Designing a helical minibinder against the toxin RelE

An exposed protein helix poses an awkward chemical problem: its nonpolar side chains sit among charged ones, so a binder has to cover the former without stranding the latter away from water. The site considered here, on the addiction module toxin RelE from an unclassified Methanosphaera, consisted of such a helix, the loop after it and part of a neighboring strand.

The target sequence was: MYRTTFKEGFLEDTKKIKDKKSQENLKKKIEEIATILEFSPNHFKPLKKPLQGYSRVHVNDSFVLIFRVYSDDKTVDFVKYAHHDEAY

The starting minibinder, 86 residues long, was: SIEMLLKAFRKLLSILEENGIDTDNVELMYNMIQAIKVLKSEEQAKELTRELRAAIKKVKGKMSQKEINKELIKTFRKVKKELEAQ

In silico complex, binder last:
Amino acid sequence: MYRTTFKEGFLEDTKKIKDKKSQENLKKKIEEIATILEFSPNHFKPLKKPLQGYSRVHVNDSFVLIFRVYSDDKTVDFVKYAHHDEAY
Amino acid sequence: SIEMLLKAFRKLLSILEENGIDTDNVELMYNMIQAIKVLKSEEQAKELTRELRAAIKKVKGKMSQKEINKELIKTFRKVKKELEAQ
Repeated sequence: MYRTTFKEGFLEDTKKIKDKKSQENLKKKIEEIATILEFSPNHFKPLKKPLQGYSRVHVNDSFVLIFRVYSDDKTVDFVKYAHHDEAY
Repeated sequence: SIEMLLKAFRKLLSILEENGIDTDNVELMYNMIQAIKVLKSEEQAKELTRELRAAIKKVKGKMSQKEINKELIKTFRKVKKELEAQ
């Protein structure tokens, strides 16, 4: 699977998660994304302004996971986990 | 053998798309890939393909997209276990 990296802001976001199920779901989603990228680096379409070059996946109902794919060095960088109303 | 796995991935992806199944579903794509990763032969790849087509036939036009995704995830997990046992 792709190598995963995490921005400090993302790590701060994850510390705010209170329930174990939501933490487990997020961890699963990260693994799923990194696995899919191994087979299909372009699977996740890039967002438009203001998050050009980033991709988004829904997780835990109303939350979004924002990340950037660097296919040349097989890395995915996770930058934000937020409620969809606050992710912009 | 990586070539065999990529060929299987492209084939299964094509089947999902032909049948209007939402390939943006991350859990579905992950479970498909997990079943592909245990393939040891082209015979097993053909078996996985047949199982996917059979599963789609059972659910297509009979269930919502959300329910179809759940049923296909179950199929991939079941077939993965069966292929690992061979």

All structures and binding outcomes described here were predicted from models of the complex, not measured. At the start, the binder's first helix lay against the target's F39 and S40, and the backbone of binder loop residue T23 made a hydrogen bond to target H43. The binder's second helix ran along the target helix, where binder K37 formed a salt bridge with target E38. Each candidate was made from, and compared with, the best design so far, and mutations always name binder residues.

The first candidate was M29G + I36V, both in the second helix. Binder M29 had rested on target I36 and H43, while the binder's own I36 only grazed target F39. The pair was predicted to be severely damaging, and no reliable binding pose emerged. Glycine removes the side chain and tends to destabilize a helix, making it the likelier culprit, although the two mutations were not separated.

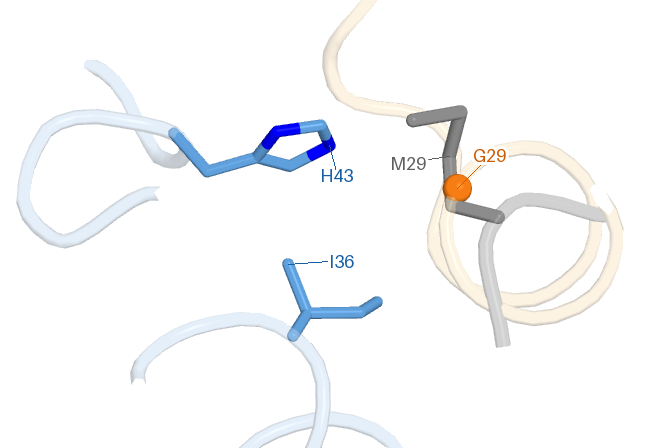
M29G beside target I36 and H43, with the old side chain in gray, the new residue in orange and target residues in blue. Here and below, any dashes link polar atoms that lie close in one sampled model; the text follows the consensus of the predictions, so the two can differ.

In L5I + E27K, the first helix lost a leucine that brushed target F39, and the second a glutamate at the edge of target E32. This was predicted to diminish binding. The isoleucine did settle against F39, and the lysine stayed marginal to E32, but binder F9 left target S40 and binder K37 lost both E38 and F39 on the target. A local gain had apparently come at the expense of the wider fit.

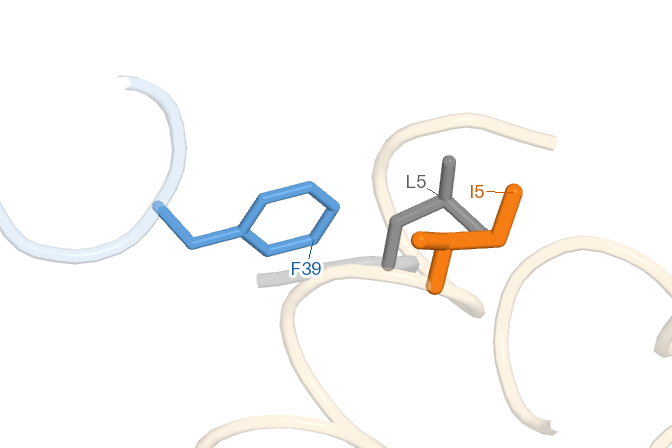
L5I next to target F39.

L6K replaced a first-helix leucine that packed against target F39. The mutation was predicted to be advantageous, and this became the best design so far. The lysine only skimmed the ring, and the salt bridge from binder K37 to target E38 disappeared, so the contacts did not explain the gain. Possibly this partly exposed position suited a charged side chain near an acidic target helix.

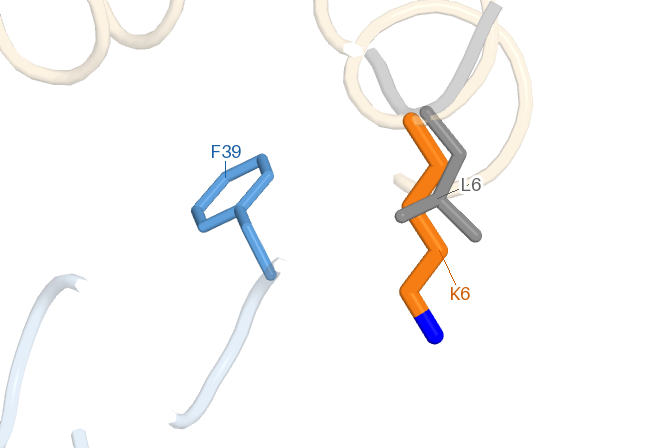
L6K next to target F39.

Next came V26A + K37R, at opposite ends of the second helix. Binder V26 had nestled among target K29, E32, I36, F44 and V57, and binder K37 lay against target F39. Predicted binding diminished sharply. The alanine kept only E32, while the arginine made glancing contact with target M1, T35 and F39. Emptying the valine's niche seemed the more probable cause, though this pair could not establish it.

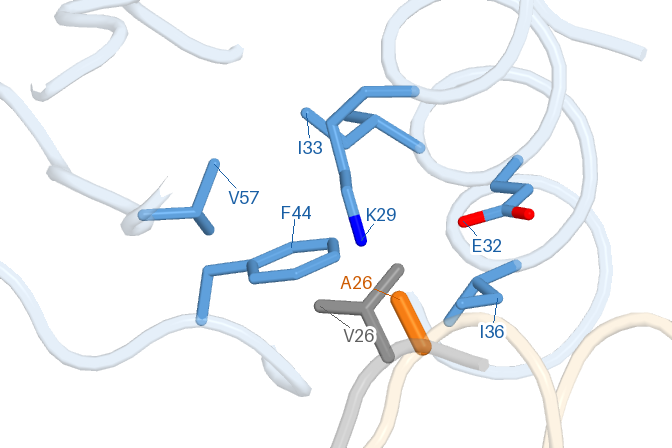
V26A among target K29, E32, I33, I36, F44 and V57.

I36W put tryptophan in place of the second-helix isoleucine that lightly touched target F39. On its own, it was predicted to be highly damaging. The complex could no longer be modeled with confidence, perhaps because the large ring did not fit between the binder's helices and the target. Light contact evidently need not mean spare room.

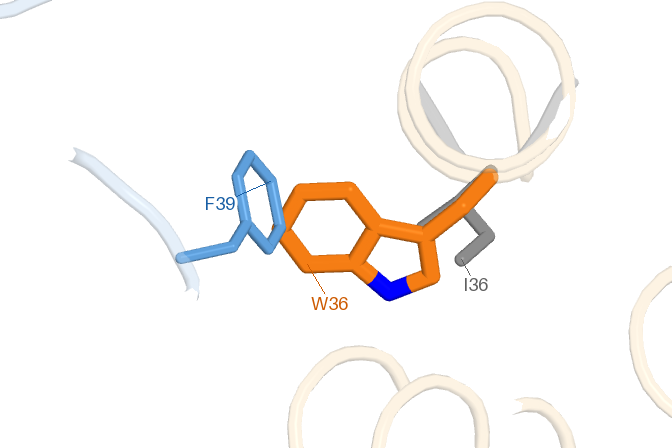
I36W near target F39, with the variant laid onto the earlier design's pose.

The candidate T23Y + E27Y altered the loop threonine whose backbone bonded to target H43, along with the glutamate that skirted target K28 and E32. A large loss of binding was predicted. The hydrogen bond was gone, and the tyrosines merely brushed H43 and E32, respectively. Binder R77 also moved away from the like charge of target K28. A backbone bond depends on local geometry, which a bulky replacement may have disturbed, but either tyrosine could have contributed.

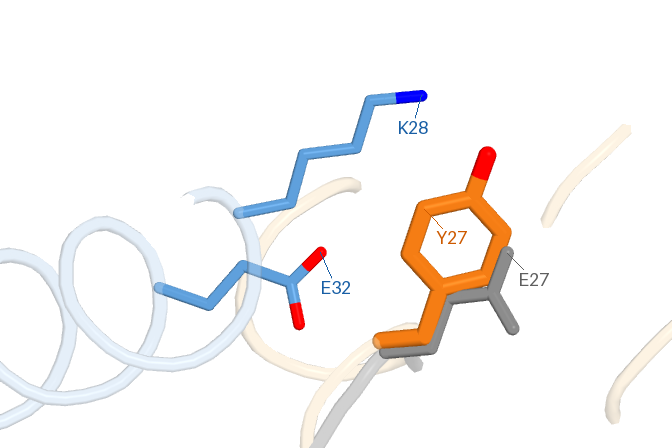
E27Y beside target K28 and E32.

M29I + Y30F changed adjacent second-helix residues, the methionine lying on target I36 and H43 and the tyrosine on target E32 and T35. These mutations were predicted to be tolerated, without an advantage, and were not carried forward. Both replacements kept the same partners, suggesting that nonpolar bulk at binder position 29 and a ring at position 30 were sufficient.

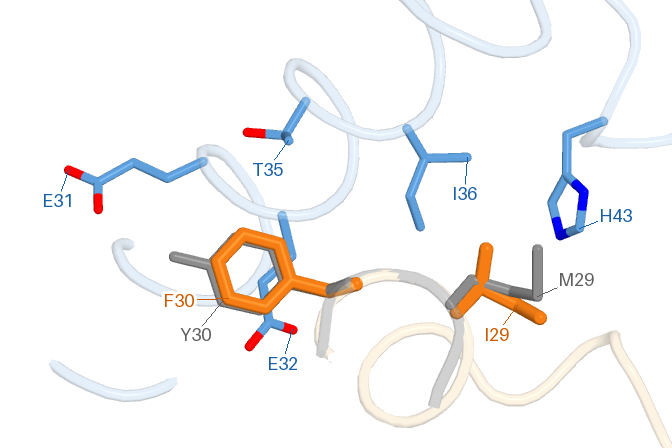
M29I + Y30F with target E31, E32, T35, I36 and H43.

F9L + I33K involved both helices. Binder F9 had packed against target F39 and S40, and binder I33 against target T35, I36 and F39. The combination was predicted to be very damaging and yielded no dependable pose. Shrinking the aromatic residue and pushing a charge into a nonpolar contact were both plausible causes.

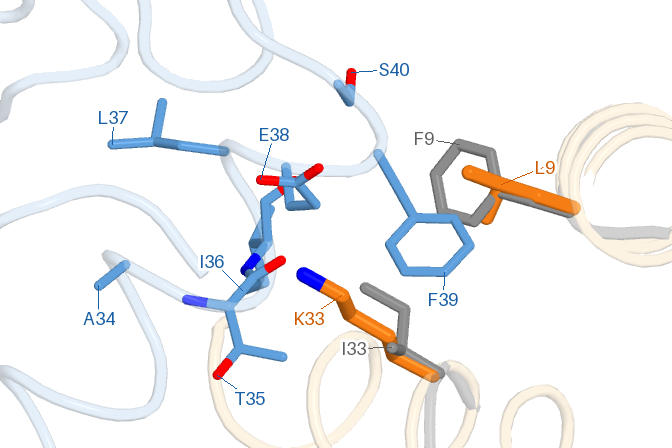
F9L + I33K near target T35, I36, F39 and S40, with the variant laid onto the earlier design's pose.

L5F changed a first-helix leucine that, in the best design so far, now leaned on target F39. It was predicted to diminish binding greatly. The new ring hardly reached the target's, so the rigid side chain probably could not adopt a useful orientation here. Placing aromatic residues close together did not make them stack.

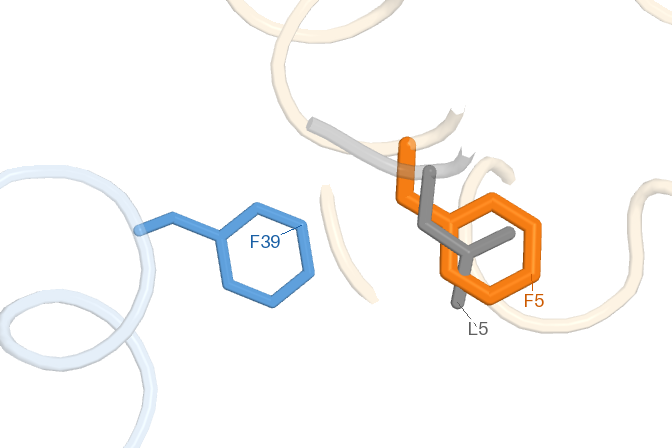
L5F next to target F39.

E27K was then tried alone, reversing the charge of the glutamate on the fringe of target K28 and E32. It was predicted to be tolerated, with no real change, and was set aside. The lysine still grazed E32, and binder R77 drew away from target K28. Charge seemed to matter little here, which pointed toward L5I in the earlier pair, although that candidate had lacked L6K.

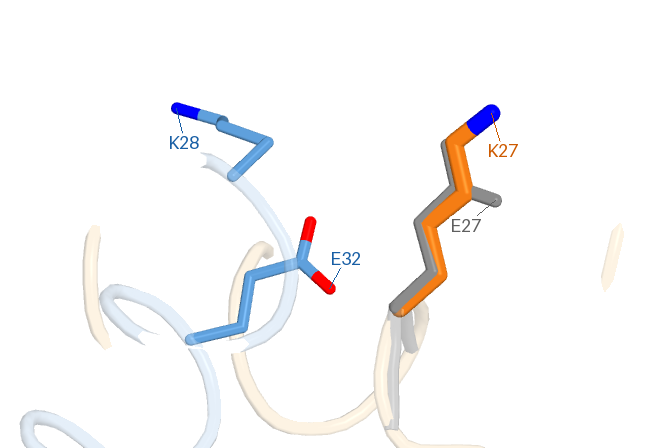
E27K beside target K28 and E32.

With Q34E, a second-helix glutamine in faint contact with target T35 became an acid. Predicted binding was essentially unchanged, and the mutation was not kept. The glutamate touched T35 just as lightly, consistent with a position facing mostly water.

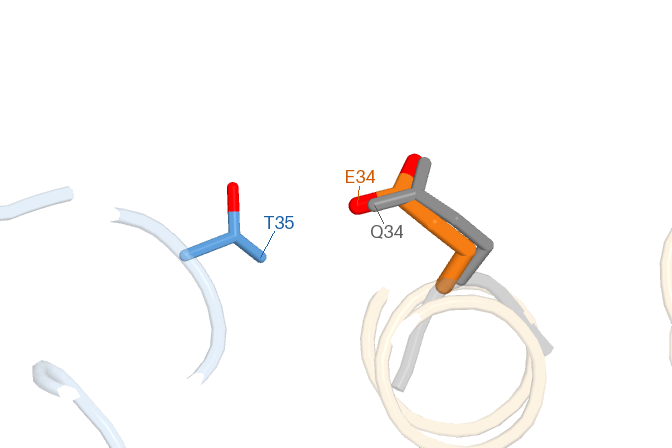
Q34E next to target T35.

K11R + V26A combined a mutation at a first-helix lysine that had no stable target contact with truncation of the valine seated among target K29, E32, I36, F44 and V57. This was predicted to be damaging. The arginine found no partner, binder R77 again left target K28, and the alanine only brushed target K29, E32 and I36. Since both candidates carrying V26A had lost ground, the valine's bulk was probably needed.

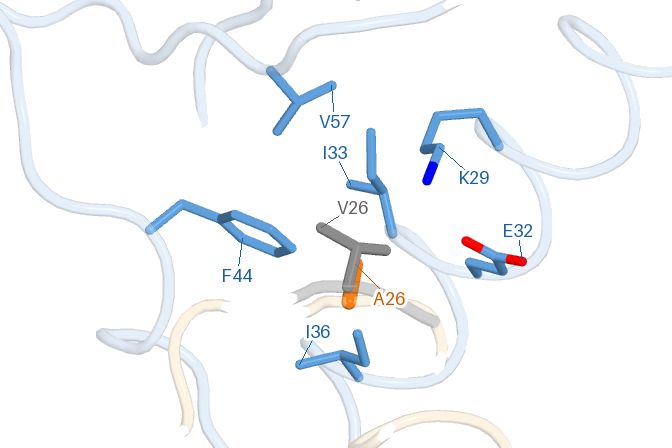
V26A with target K29, E32, I33, I36, F44 and V57.

L5K + I33A replaced the leucine resting on target F39 and the isoleucine spanning target T35, I36 and F39. Together they were predicted to boost binding, and the candidate became the best design so far. Both new residues packed on F39, the lysine presumably through its hydrocarbon stem. Binder I2 now joined them, and binder Y30 reached target I36, while binder V26 gave up target I36 and F44. The smaller residue may have let the helices settle differently around the ring, but neither mutation could be credited alone.

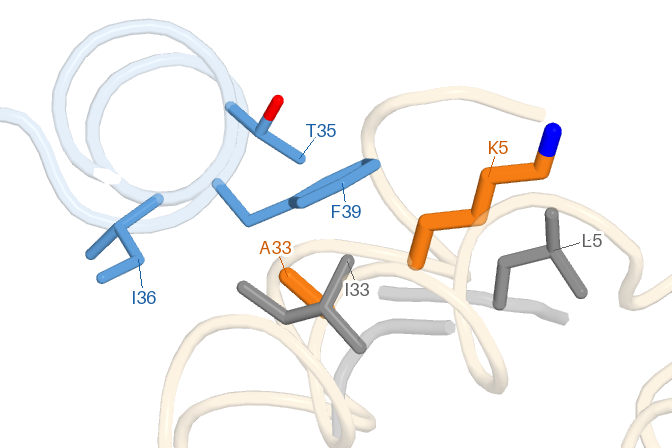
L5K + I33A with target T35, I36 and F39.

Y30F removed the hydroxyl from the tyrosine that now covered target E32, T35 and I36. It was predicted to be tolerated but no better, so tyrosine stayed. Phenylalanine preserved those contacts, again implying that the ring did the work.

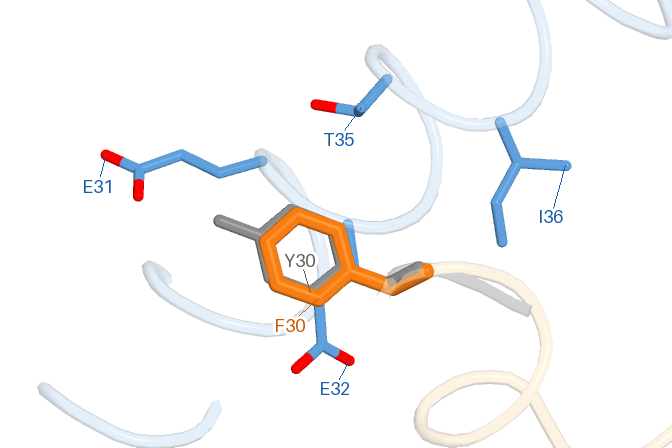
Y30F beside target E31, E32, T35 and I36.

In F9L + M29R, the mutated residues were the phenylalanine against target F39 and S40 and the methionine against target I36 and H43. The prediction was for severely diminished binding, with no convincing placement of the binder. Arginine may have been ill suited to a spot that had accepted isoleucine. However, F9L had now appeared in two candidates with this result, and could equally have been responsible.

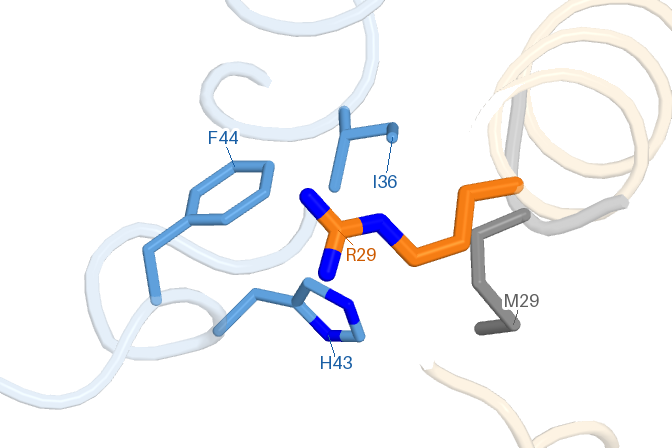
M29R near target I36, H43 and F44, with the variant laid onto the earlier design's pose.

A33L enlarged the second-helix alanine that sat against target F39. This single mutation was predicted to be strongly damaging, leaving the pose unresolved. Isoleucine had fitted here before, so size alone was an incomplete explanation. Leucine branches differently, and the rearranged interface may have left it little room.

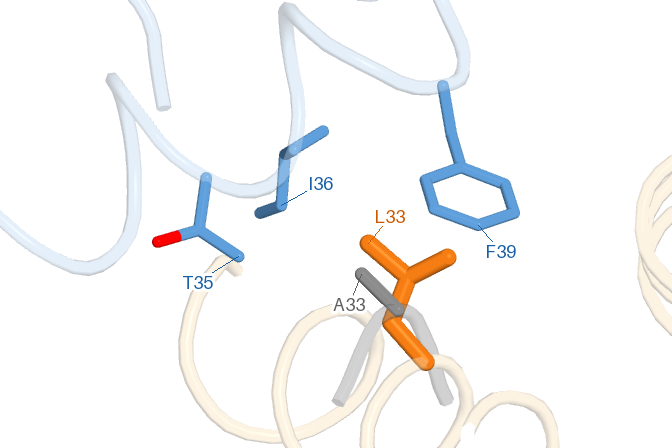
A33L with target T35, I36 and F39.

E27D + A33S shortened the glutamate bordering target E32 and added a hydroxyl to the alanine on target F39. Binding was predicted to diminish. The aspartate gained a salt bridge with target K29 but also approached the like charge of E32, while the serine stayed on F39. That repulsion, a poorly solvated hydroxyl or the weaker helix preference of both residues could have outweighed the new bridge.

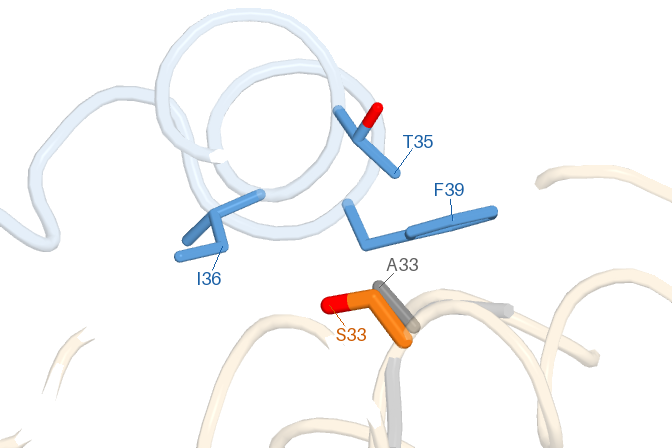
A33S with target T35, I36 and F39.

E43K reversed a charge in the binder's third helix, at a residue with no lasting target contact. It was predicted to be tolerated, with neutral effect, and was not adopted. The lysine likewise made no steady contact, presumably lying too far away to matter.

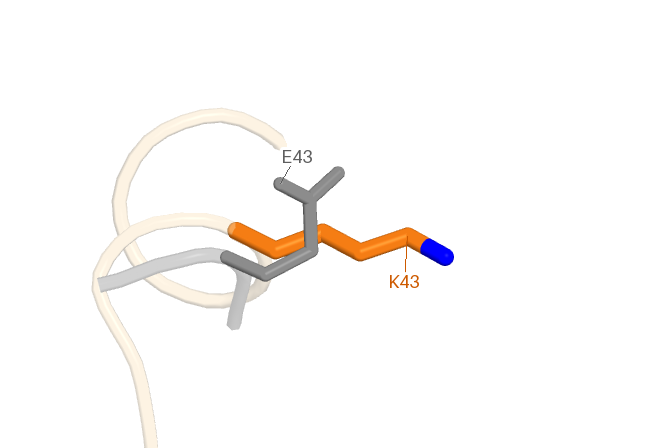
E43K, with no target residue close enough to be drawn.

Q34M + K37R changed the glutamine that grazed target T35 and the lysine lying on target F39. The pair was predicted to be advantageous and became the best design so far. Methionine remained peripheral to T35, while arginine kept F39 and restored the salt bridge to target E38. Its reach and broad charged head offered a plausible explanation, though it was not tested alone and had made no such bridge alongside V26A.

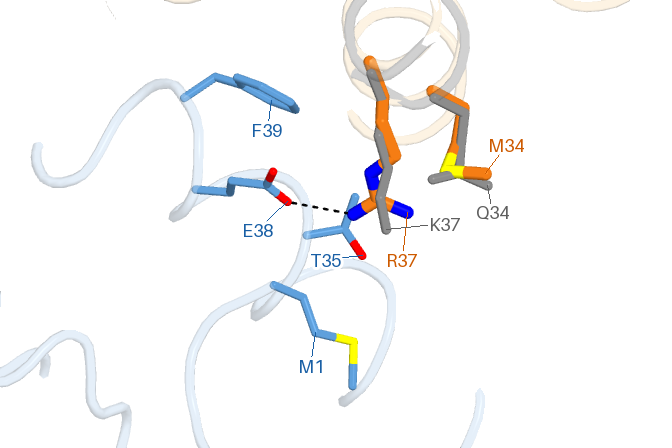
Q34M + K37R with target M1, T35, E38 and F39.

That candidate was the best overall, carrying L5K + L6K + I33A + Q34M + K37R. Its interface was modeled with confidence, and it was predicted to bind far better than the starting design.

The final sequence was: SIEMKKKAFRKLLSILEENGIDTDNVELMYNMAMAIRVLKSEEQAKELTRELRAAIKKVKGKMSQKEINKELIKTFRKVKKELEAQ

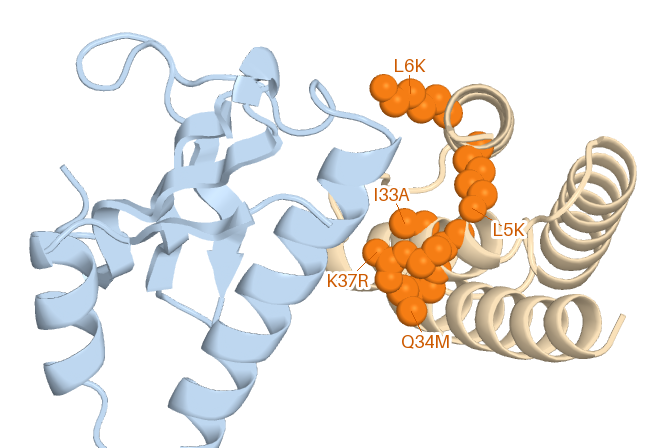
The final complex, with the target in pale blue, the binder in pale orange and the side chains that differ from the start as orange spheres.

The predictions favored a binder that surrounded target F39, in the end with I2, K5, K6, F9, A33, I36 and R37. Flexible lysines suited the rim at binder positions 5 and 6, whereas closer in the better designs kept phenylalanine at 9, a small alanine at 33 and isoleucine at 36. Further along, they kept binder V26 against target K29, E32 and V57, a nonpolar residue at binder position 29 against target I36 and H43, and an aromatic ring at binder position 30 over target E32, T35 and I36. The backbone bond from binder T23 to target H43 and the salt bridge from binder R37 to target E38 flanked this packing.

The clearest things to avoid, by these predictions, were phenylalanine at binder position 5, leucine at 33 and tryptophan at 36, all crowding the neighborhood of target F39. Paired mutations also argued, less decisively, against shrinking binder F9 or V26, replacing T23 with a bulky ring, or putting glycine or charged residues at 29 or a polar residue at 33. Single charge changes at binder positions 27, 34 and 43 offered no predicted gain.